Binder variants against a DUF3168 domain-containing protein

The site on this DUF3168 domain-containing protein posed a mixed chemical problem. Its strands exposed small, mostly nonpolar side chains, while arginines and aspartates lay nearby, so a binder had to cover a greasy surface alongside charges of both signs.

Target sequence: MPLKLVVDAVEARLADGWAKCPVVGINLTGNTPKDGSPFVQVSYPVANNEQLTVGAPGQNVYRETGAFRILINWRRGKPIGPGLEWADELAALFRGREFGGIQTFAPGSPVIDDRNDEGNYFALSFAVPYQADILG

Starting minibinder, 85 residues: GEIVVDVSRRDSAERIARKIQRALRRLGYDPEIFVQPTRNGRPADFMVMFPDRNGTPVVVLVNKNRKGFTATFSDGSTLIVEQHN

Predicted complex (target, then binder):
């Protein structure tokens, strides 16, 4: 699991910078639409911690390095171009930024998932690498 | 430099990720593979994550639909994944 500060930082930035559809995350409570309209999910598949310094107990810097995933659920049967534009906008929100005590790096190019066994969505996703340093 | 990885249309996402990992290891990177399970038993997404030569974290997301792509790292290196049948 990622540090709480990572989740807080990412989801606050989404809440402040993205208003085009509901967002579902750990803190963000957007509803999954029942009418098949678009929505975004964020998840945190990777979080590793390591000690960077050697010093007195409680006086060491620890670094969490990880990635979060942005998944855009786009309605099947609609043009994909606007969905790709959303992916570009969301990637730009996180490309090489410092906010909320974290640093994010270059997002990967979007990956298409055209298999959705549960319904009417076509999915685009990308991952954003990050790091956060804490005193521990 | 360029890192070329040849994949086939029959390769699973996991096999593609492991081919990328192997190519990166041959060039001195330290890649790890992470799995993001899907809900409902769909094939998992795979992530290849590593520090580049500047220490900058890089992530490459892979699934079975991601074929024929290029990624550039902050150290100037380029990963090229090419599909061959």
């Amino acid at each position: 699991m990622p540090l709480k500060l990572v989740v807080d930082a990412v989801e606050a930035r989404l809440a402040d910078g993205w208003a085009k559809c509901p967002v579902v995350g750990i803190n963000l409570t957007g509803n999954t639409p029942k009418d098949g309209s678009p929505f975004v999910q964020v998840s945190y598949p990777v979080a590793n911690n390591e000690q960077l310094t050697v010093g007195a107990p409680g006086q060491n810097v620890y670094r969490e390095t990880g990635a979060f995933r942005i998944l855009i659920n786009w309605r099947r049967g609609k043009p994909i171009g606007p969905g790709l534009e959303w992916a570009d906008e969301l990637a730009a929100l996180f490309r090489g930024r410092e906010f909320g005590g974290i640093q994010t790096f270059a997002p990967g190019s979007p990956v298409i998932d055209d298999r959705n066994d549960e319904g009417n969505y076509f999915a685009l996703s990308f991952a954003v690498p990050y790091q956060a340093d804490i005193l521990g | 430099g360029e890192i070329v990885v040849d994949v086939s249309r029959r390769d699973s996402a996991e096999r593609i990720a492991r081919k990328i990992q192997r190519a990166l290891r041959r060039l001195g990177y330290d890649p790890e593979i992470f799995v993001q399970p899907t809900r409902n038993g769909r094939p998992a997404d795979f992530m290849v994550m590593f520090p580049d030569r500047n220490g900058t974290p890089v992530v490459v997301l892979v699934n079975k639909n991601r074929k024929g792509f290029t990624a550039t790292f902050s150290d100037g290196s380029t990963l090229i994944v090419e599909q061959h049948n």

The structures and all effects on binding were computed predictions, and nothing was measured. Each step was made from, and compared with, the best design so far. Substitutions always refer to the binder.

Step 1, R42S with T56I, was predicted to be harmless. In a binder loop, R42 had only grazed target D113 and N116, and the serine rested against target R115. On strand 4, isoleucine met target F105 just as threonine had, with no evident benefit from being more hydrophobic. The starting design was retained.

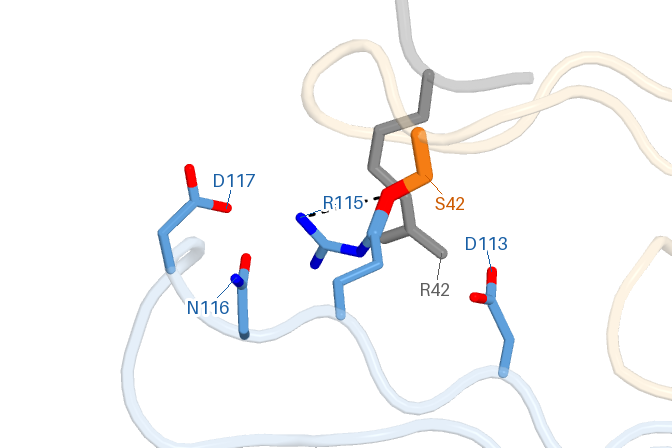
R42S near target D113, R115, N116 and D117, with the old side chain gray, the new one orange and target residues blue. Each close-up shows one of several predicted models, with close polar atoms joined by dashes; the text follows the consensus of the predictions, so the two can differ.

Step 2 combined D45G and V59D and gave a large predicted loss. On strand 3, D45 had formed a salt bridge with target R69, while V59 on strand 4 had covered target A67, A127 and P129. The variant could not be placed reliably on the target. Losing an ion pair and pushing a carboxylate into a nonpolar patch were both plausible causes.

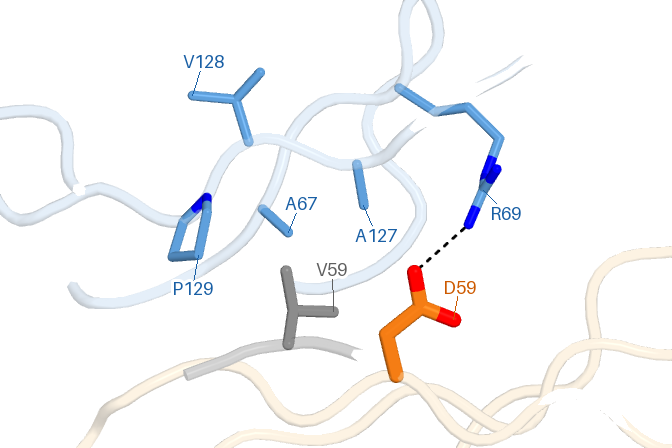
V59D with target A67, R69, A127, V128 and P129.

In step 3, the loop substitutions R39P and K64E left predicted binding about the same. Proline found target L71, where arginine had lacked a steady partner. Glutamate turned the like-charge encounter between binder K64 and target R115 into a salt bridge, but such pairs may be worth little when water competes for them. Neither substitution was kept.

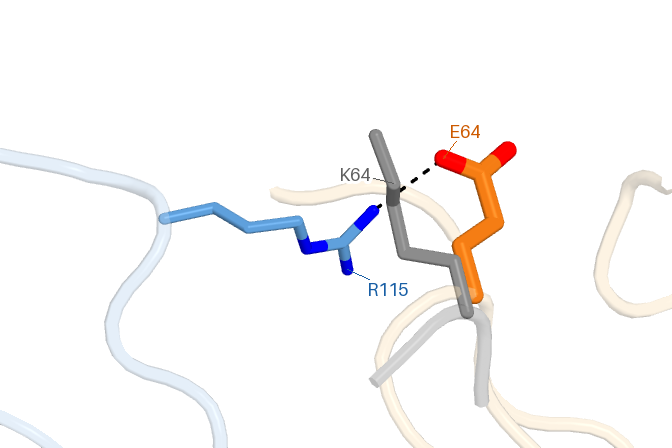
K64E beside target R115.

Step 4, M47F with A71Q, produced a large predicted gain. On strand 3, methionine had touched target P45, R69 and A127, and phenylalanine kept these while adding V46. Binder Q71, on strand 5, only brushed target G108, where alanine had made no steady contact. Binder E32 also gained a hydrogen bond to target N48. A broad, rigid ring covering small side chains seemed the likelier explanation, although the substitutions were not separated. Both were carried forward.

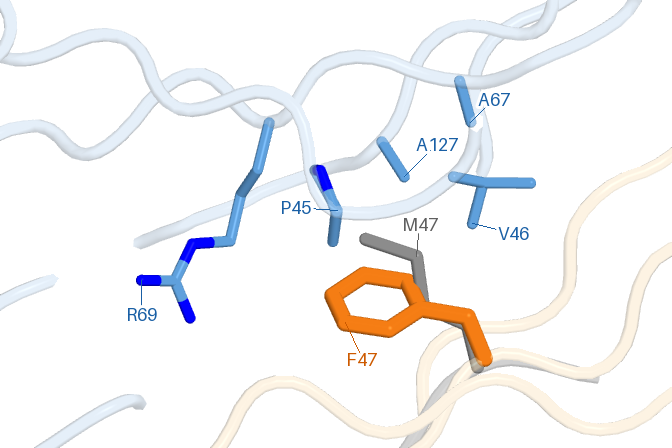
M47F among target P45, V46, A67, R69 and A127.

F34A and D45E, in step 5, were predicted to be neutral together and were not adopted. On strand 2, alanine still touched target V46 but gave up the ring's contact with N48. Glutamate preserved the salt bridge to target R69 and added a hydrogen bond to S125. Either the ring at binder position 34 was dispensable, or the new contacts offset its removal.

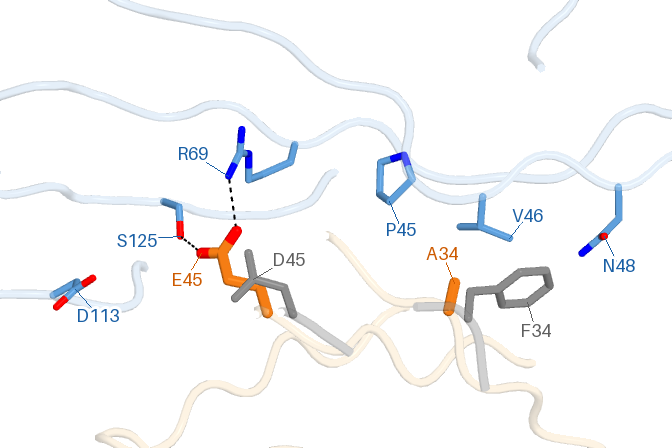
D45E and F34A with target P45, V46, N48, R69, D113 and S125.

Step 6 paired L61E with Q71Y and made a poorer predicted binder. On strand 4, leucine had lain against target V111, S125 and F126. Glutamate formed a salt bridge with target R69 and a hydrogen bond with S125 but lost F126, and binder Q36 lost its hydrogen bond to R69. The tyrosine sat more firmly on target G108. The new polar bonds may not have repaid the cost of stripping water from a carboxylate.

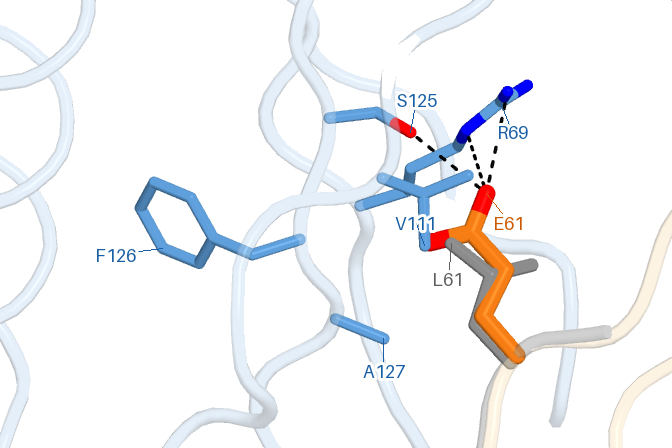
L61E with target R69, V111, S125, F126 and A127.

Step 7, Q36E with L61F, brought no clear predicted change. On strand 2, glutamate kept glutamine's contacts with target S43 and P45 and converted its hydrogen bond with R69 into a salt bridge. Phenylalanine held target V111 and S125 and traded F126 for R69, suggesting that another hydrophobic residue could serve here. The step 4 design remained the best so far.

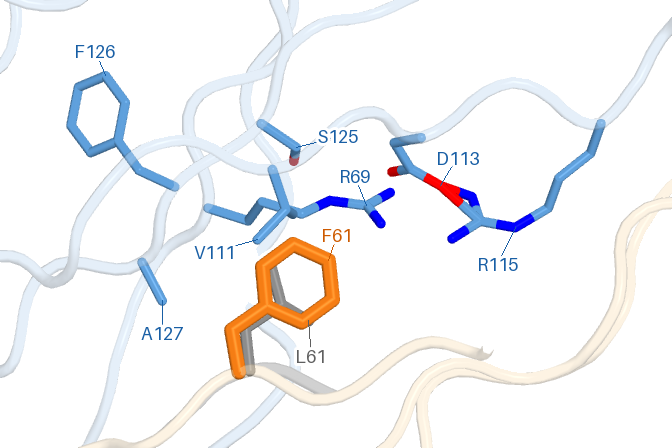
L61F with target R69, V111, D113, R115, S125, F126 and A127.

In step 8, F34H and V59L were predicted to be very harmful. Histidine stayed on target V46 and hydrogen bonded to N48. Leucine retained target A67 and A127 but lost valine's contact with P129, and binder L61 came off target S125. Since alanine had been tolerated at position 34, the longer side chain at 59 was the stronger suspect, perhaps because it propped the surfaces apart.

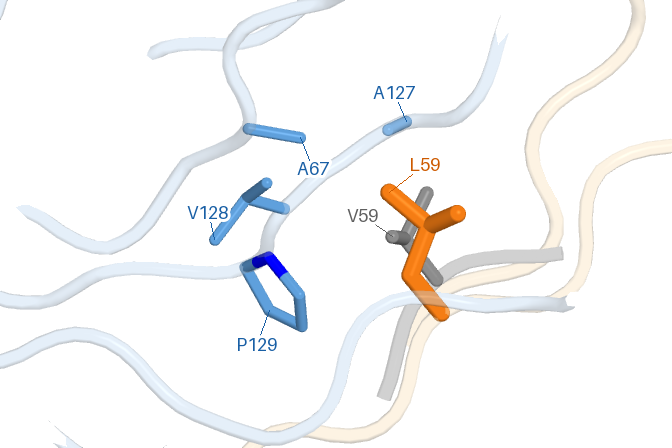
V59L against target A67, A127, V128 and P129.

Step 9, F34L with V59M, also gave a large predicted loss. No dependable binding arrangement emerged, so there were no new contacts to interpret. Both replacements were hydrophobic, which hinted at a problem of shape, possibly too little room for methionine where valine had met target A67, A127 and P129.

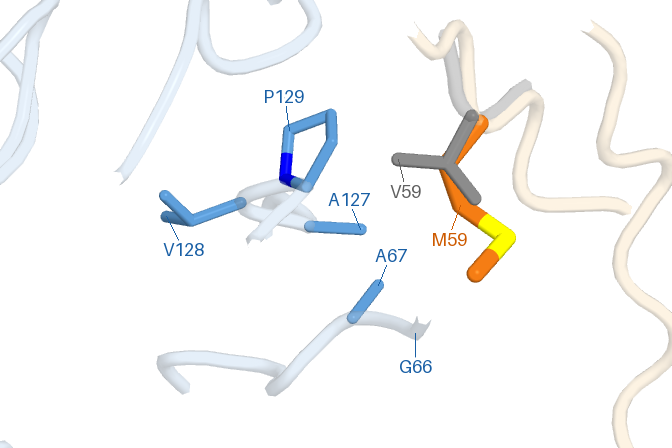
V59M with target G66, A67, A127, V128 and P129.

P57L and L61S made step 10 a much poorer predicted binder. On strand 4, leucine kept proline's contacts with target T65 and F105 and added P129. Serine hydrogen bonded to the backbone of target S109 but abandoned the packing on V111, S125 and F126, and the whole binder shifted. Lost hydrophobic coverage, the loss of proline's backbone restraint, or both could have been responsible.

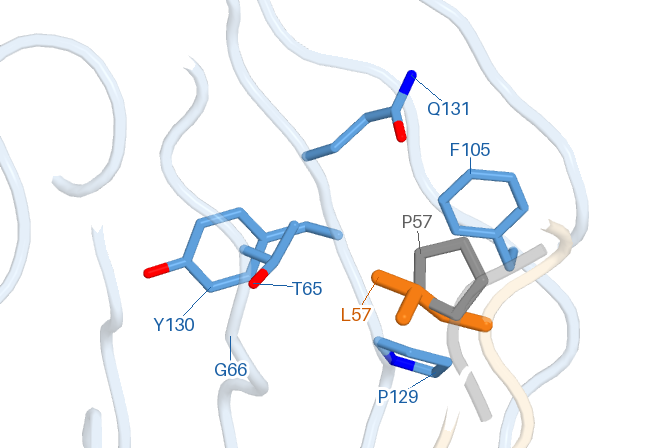
P57L with target T65, G66, F105, P129, Y130 and Q131.

Step 11 introduced M49Y and L61W, with a large predicted loss. On strand 3, tyrosine kept methionine's contacts with target V46 and G66, adding T65 and a hydrogen bond to the G66 backbone. Tryptophan reached target R69 in place of F126. Meanwhile binder E32, F47 and P57 lost contact with target N48, A127 and T65, respectively. The bulky rings may have made their own contacts at their neighbors' expense.

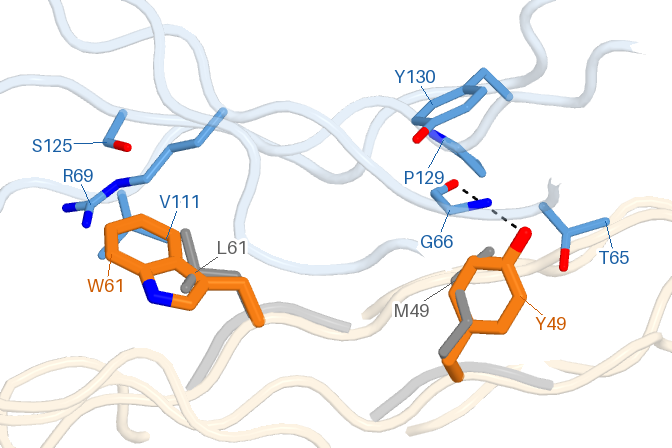
M49Y and L61W with target T65, G66, R69, V111, S125, P129 and Y130.

Step 12, F34D with N65R, was predicted to be harmful. In a binder loop, N65 had only skimmed target I112, D113 and D114, whereas arginine formed a salt bridge with D114. Aspartate still touched target V46 but not N48, which also lost its hydrogen bond from binder E32. A charge beside the target's valine may have cost more than the loop's ion pair returned.

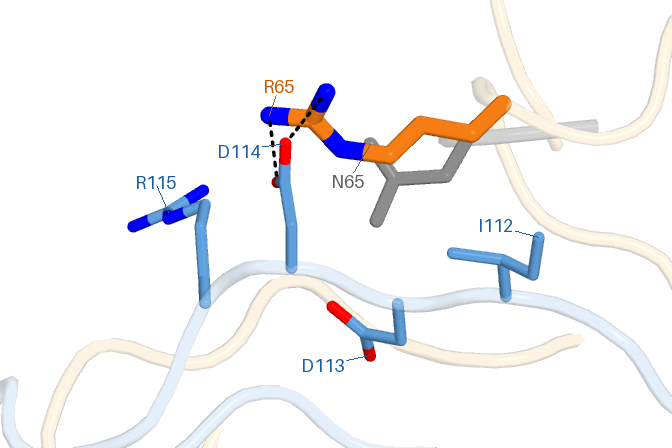
N65R near target I112, D113, D114 and R115.

In step 13, F34L and V59I led to a large predicted loss. Leucine kept target V46 but lost N48, isoleucine touched the same residues as valine, and binder L61 again left target S125. These modest changes did not readily explain so large an effect. One extra carbon at position 59 may have been too much, consistent with steps 8 and 9, but F34L could not be excluded.

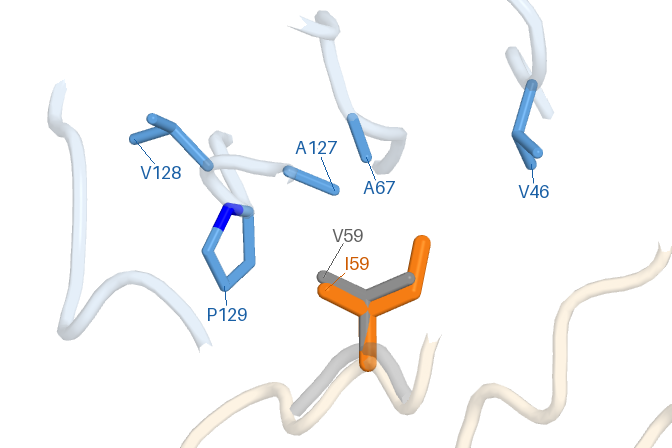
V59I with target V46, A67, A127, V128 and P129.

Step 14, Q36E with M49F, was predicted to be helpful relative to the step 4 design. Glutamate again replaced a hydrogen bond to target R69 with a salt bridge. Phenylalanine covered target T65 as well as V46 and G66, while binder P57 exchanged target T65 for P129. Q36E had been part of a neutral pair in step 7, which pointed toward the ring without proving it. The similar tyrosine in step 11 might have been undermined by its hydroxyl or by the accompanying tryptophan. Both substitutions entered the best design so far.

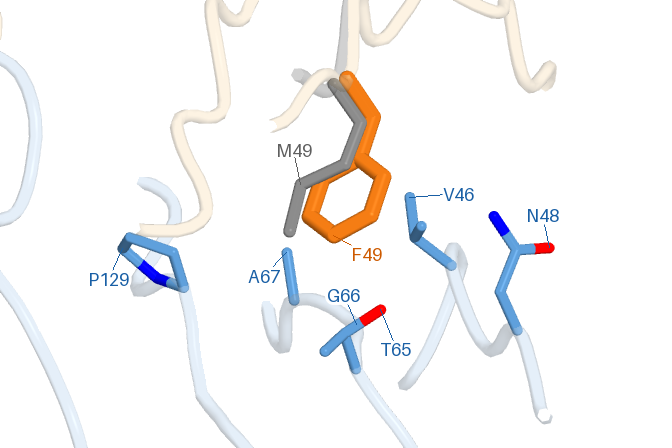
M49F with target V46, N48, T65, G66, A67 and P129.

With the loop substitutions T38D and R66S, step 15 yielded a better predicted binder, and both were kept. Threonine had lacked a steady partner, and aspartate lightly touched target R115. Serine gave up arginine's hydrogen bond to the target S109 backbone and only grazed V111. Binder R39 gained contact with target D117, while binder R42 lost both its proximity to target R69 and its salt bridge with D113. The contacts offered no clear explanation, although a less positive binder may have suited the target's arginines.

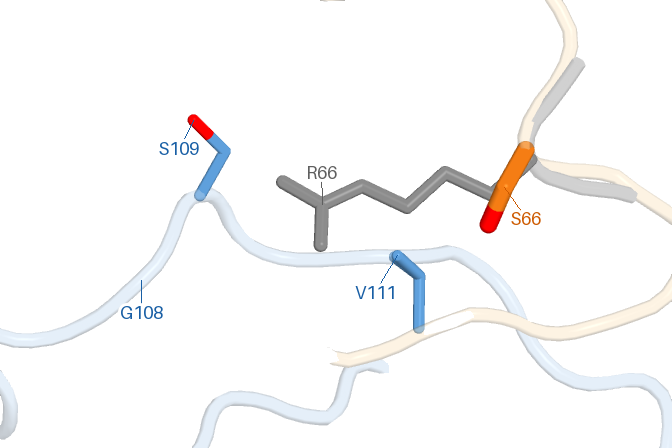
R66S near target G108, S109 and V111.

Step 16, F47Q with L61I, was predicted to be strongly harmful. Glutamine retained target P45 and V46 but lost the ring's contacts with R69 and A127. Isoleucine held only target V111, losing S125 and F126. Thinner packing on adjacent binder strands probably accounted for the result, though each substitution's share was unknown.

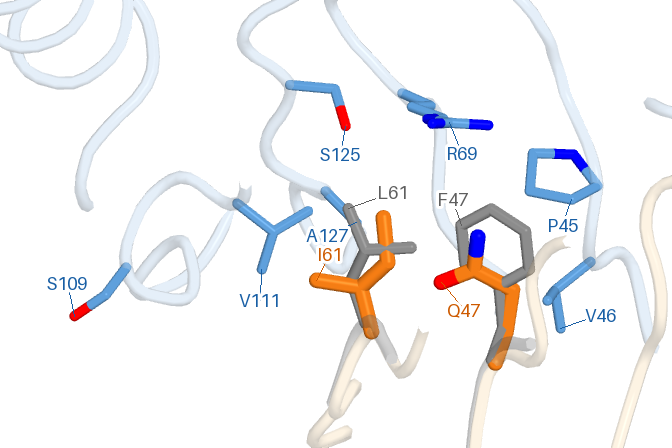
L61I and F47Q with target P45, V46, R69, S109, V111, S125 and A127.

The best design overall came from step 15. It carried Q36E, T38D, M47F, M49F, R66S and A71Q, and was a far better predicted binder than the start, with a confidently modelled interface.

Final sequence: GEIVVDVSRRDSAERIARKIQRALRRLGYDPEIFVEPDRNGRPADFFVFFPDRNGTPVVVLVNKNSKGFTQTFSDGSTLIVEQHN

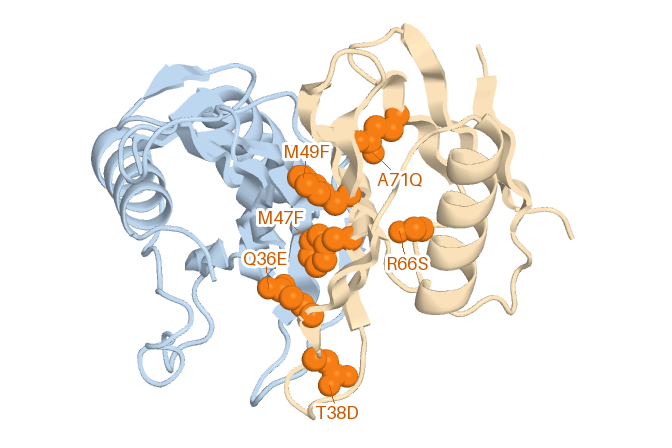
The whole final complex, with the target pale blue, the binder pale orange and side chains that differ from the start as orange spheres.

Taken together, the predictions favored a closely fitted hydrophobic face on binder strands 3 and 4, with the caveat that every substitution came in a pair. Phenylalanine suited position 47, over target P45, V46, R69 and A127, and position 49, over target V46, T65 and G66. Valine was favored at 59, against target A67, A127 and P129, since every variant that enlarged or charged it fared far worse. Position 61, over target V111, suited leucine and tolerated phenylalanine, whereas variants with glutamate, serine, isoleucine or tryptophan lost ground.

Around that face, the predictions favored acidic residues at binder positions 36 and 45 to pair with target R69, a nonpolar residue at 34, and the combination of D38 and S66 in the loops. They argued against crowding strand 4 and against trading hydrophobic coverage for extra hydrogen bonds or salt bridges.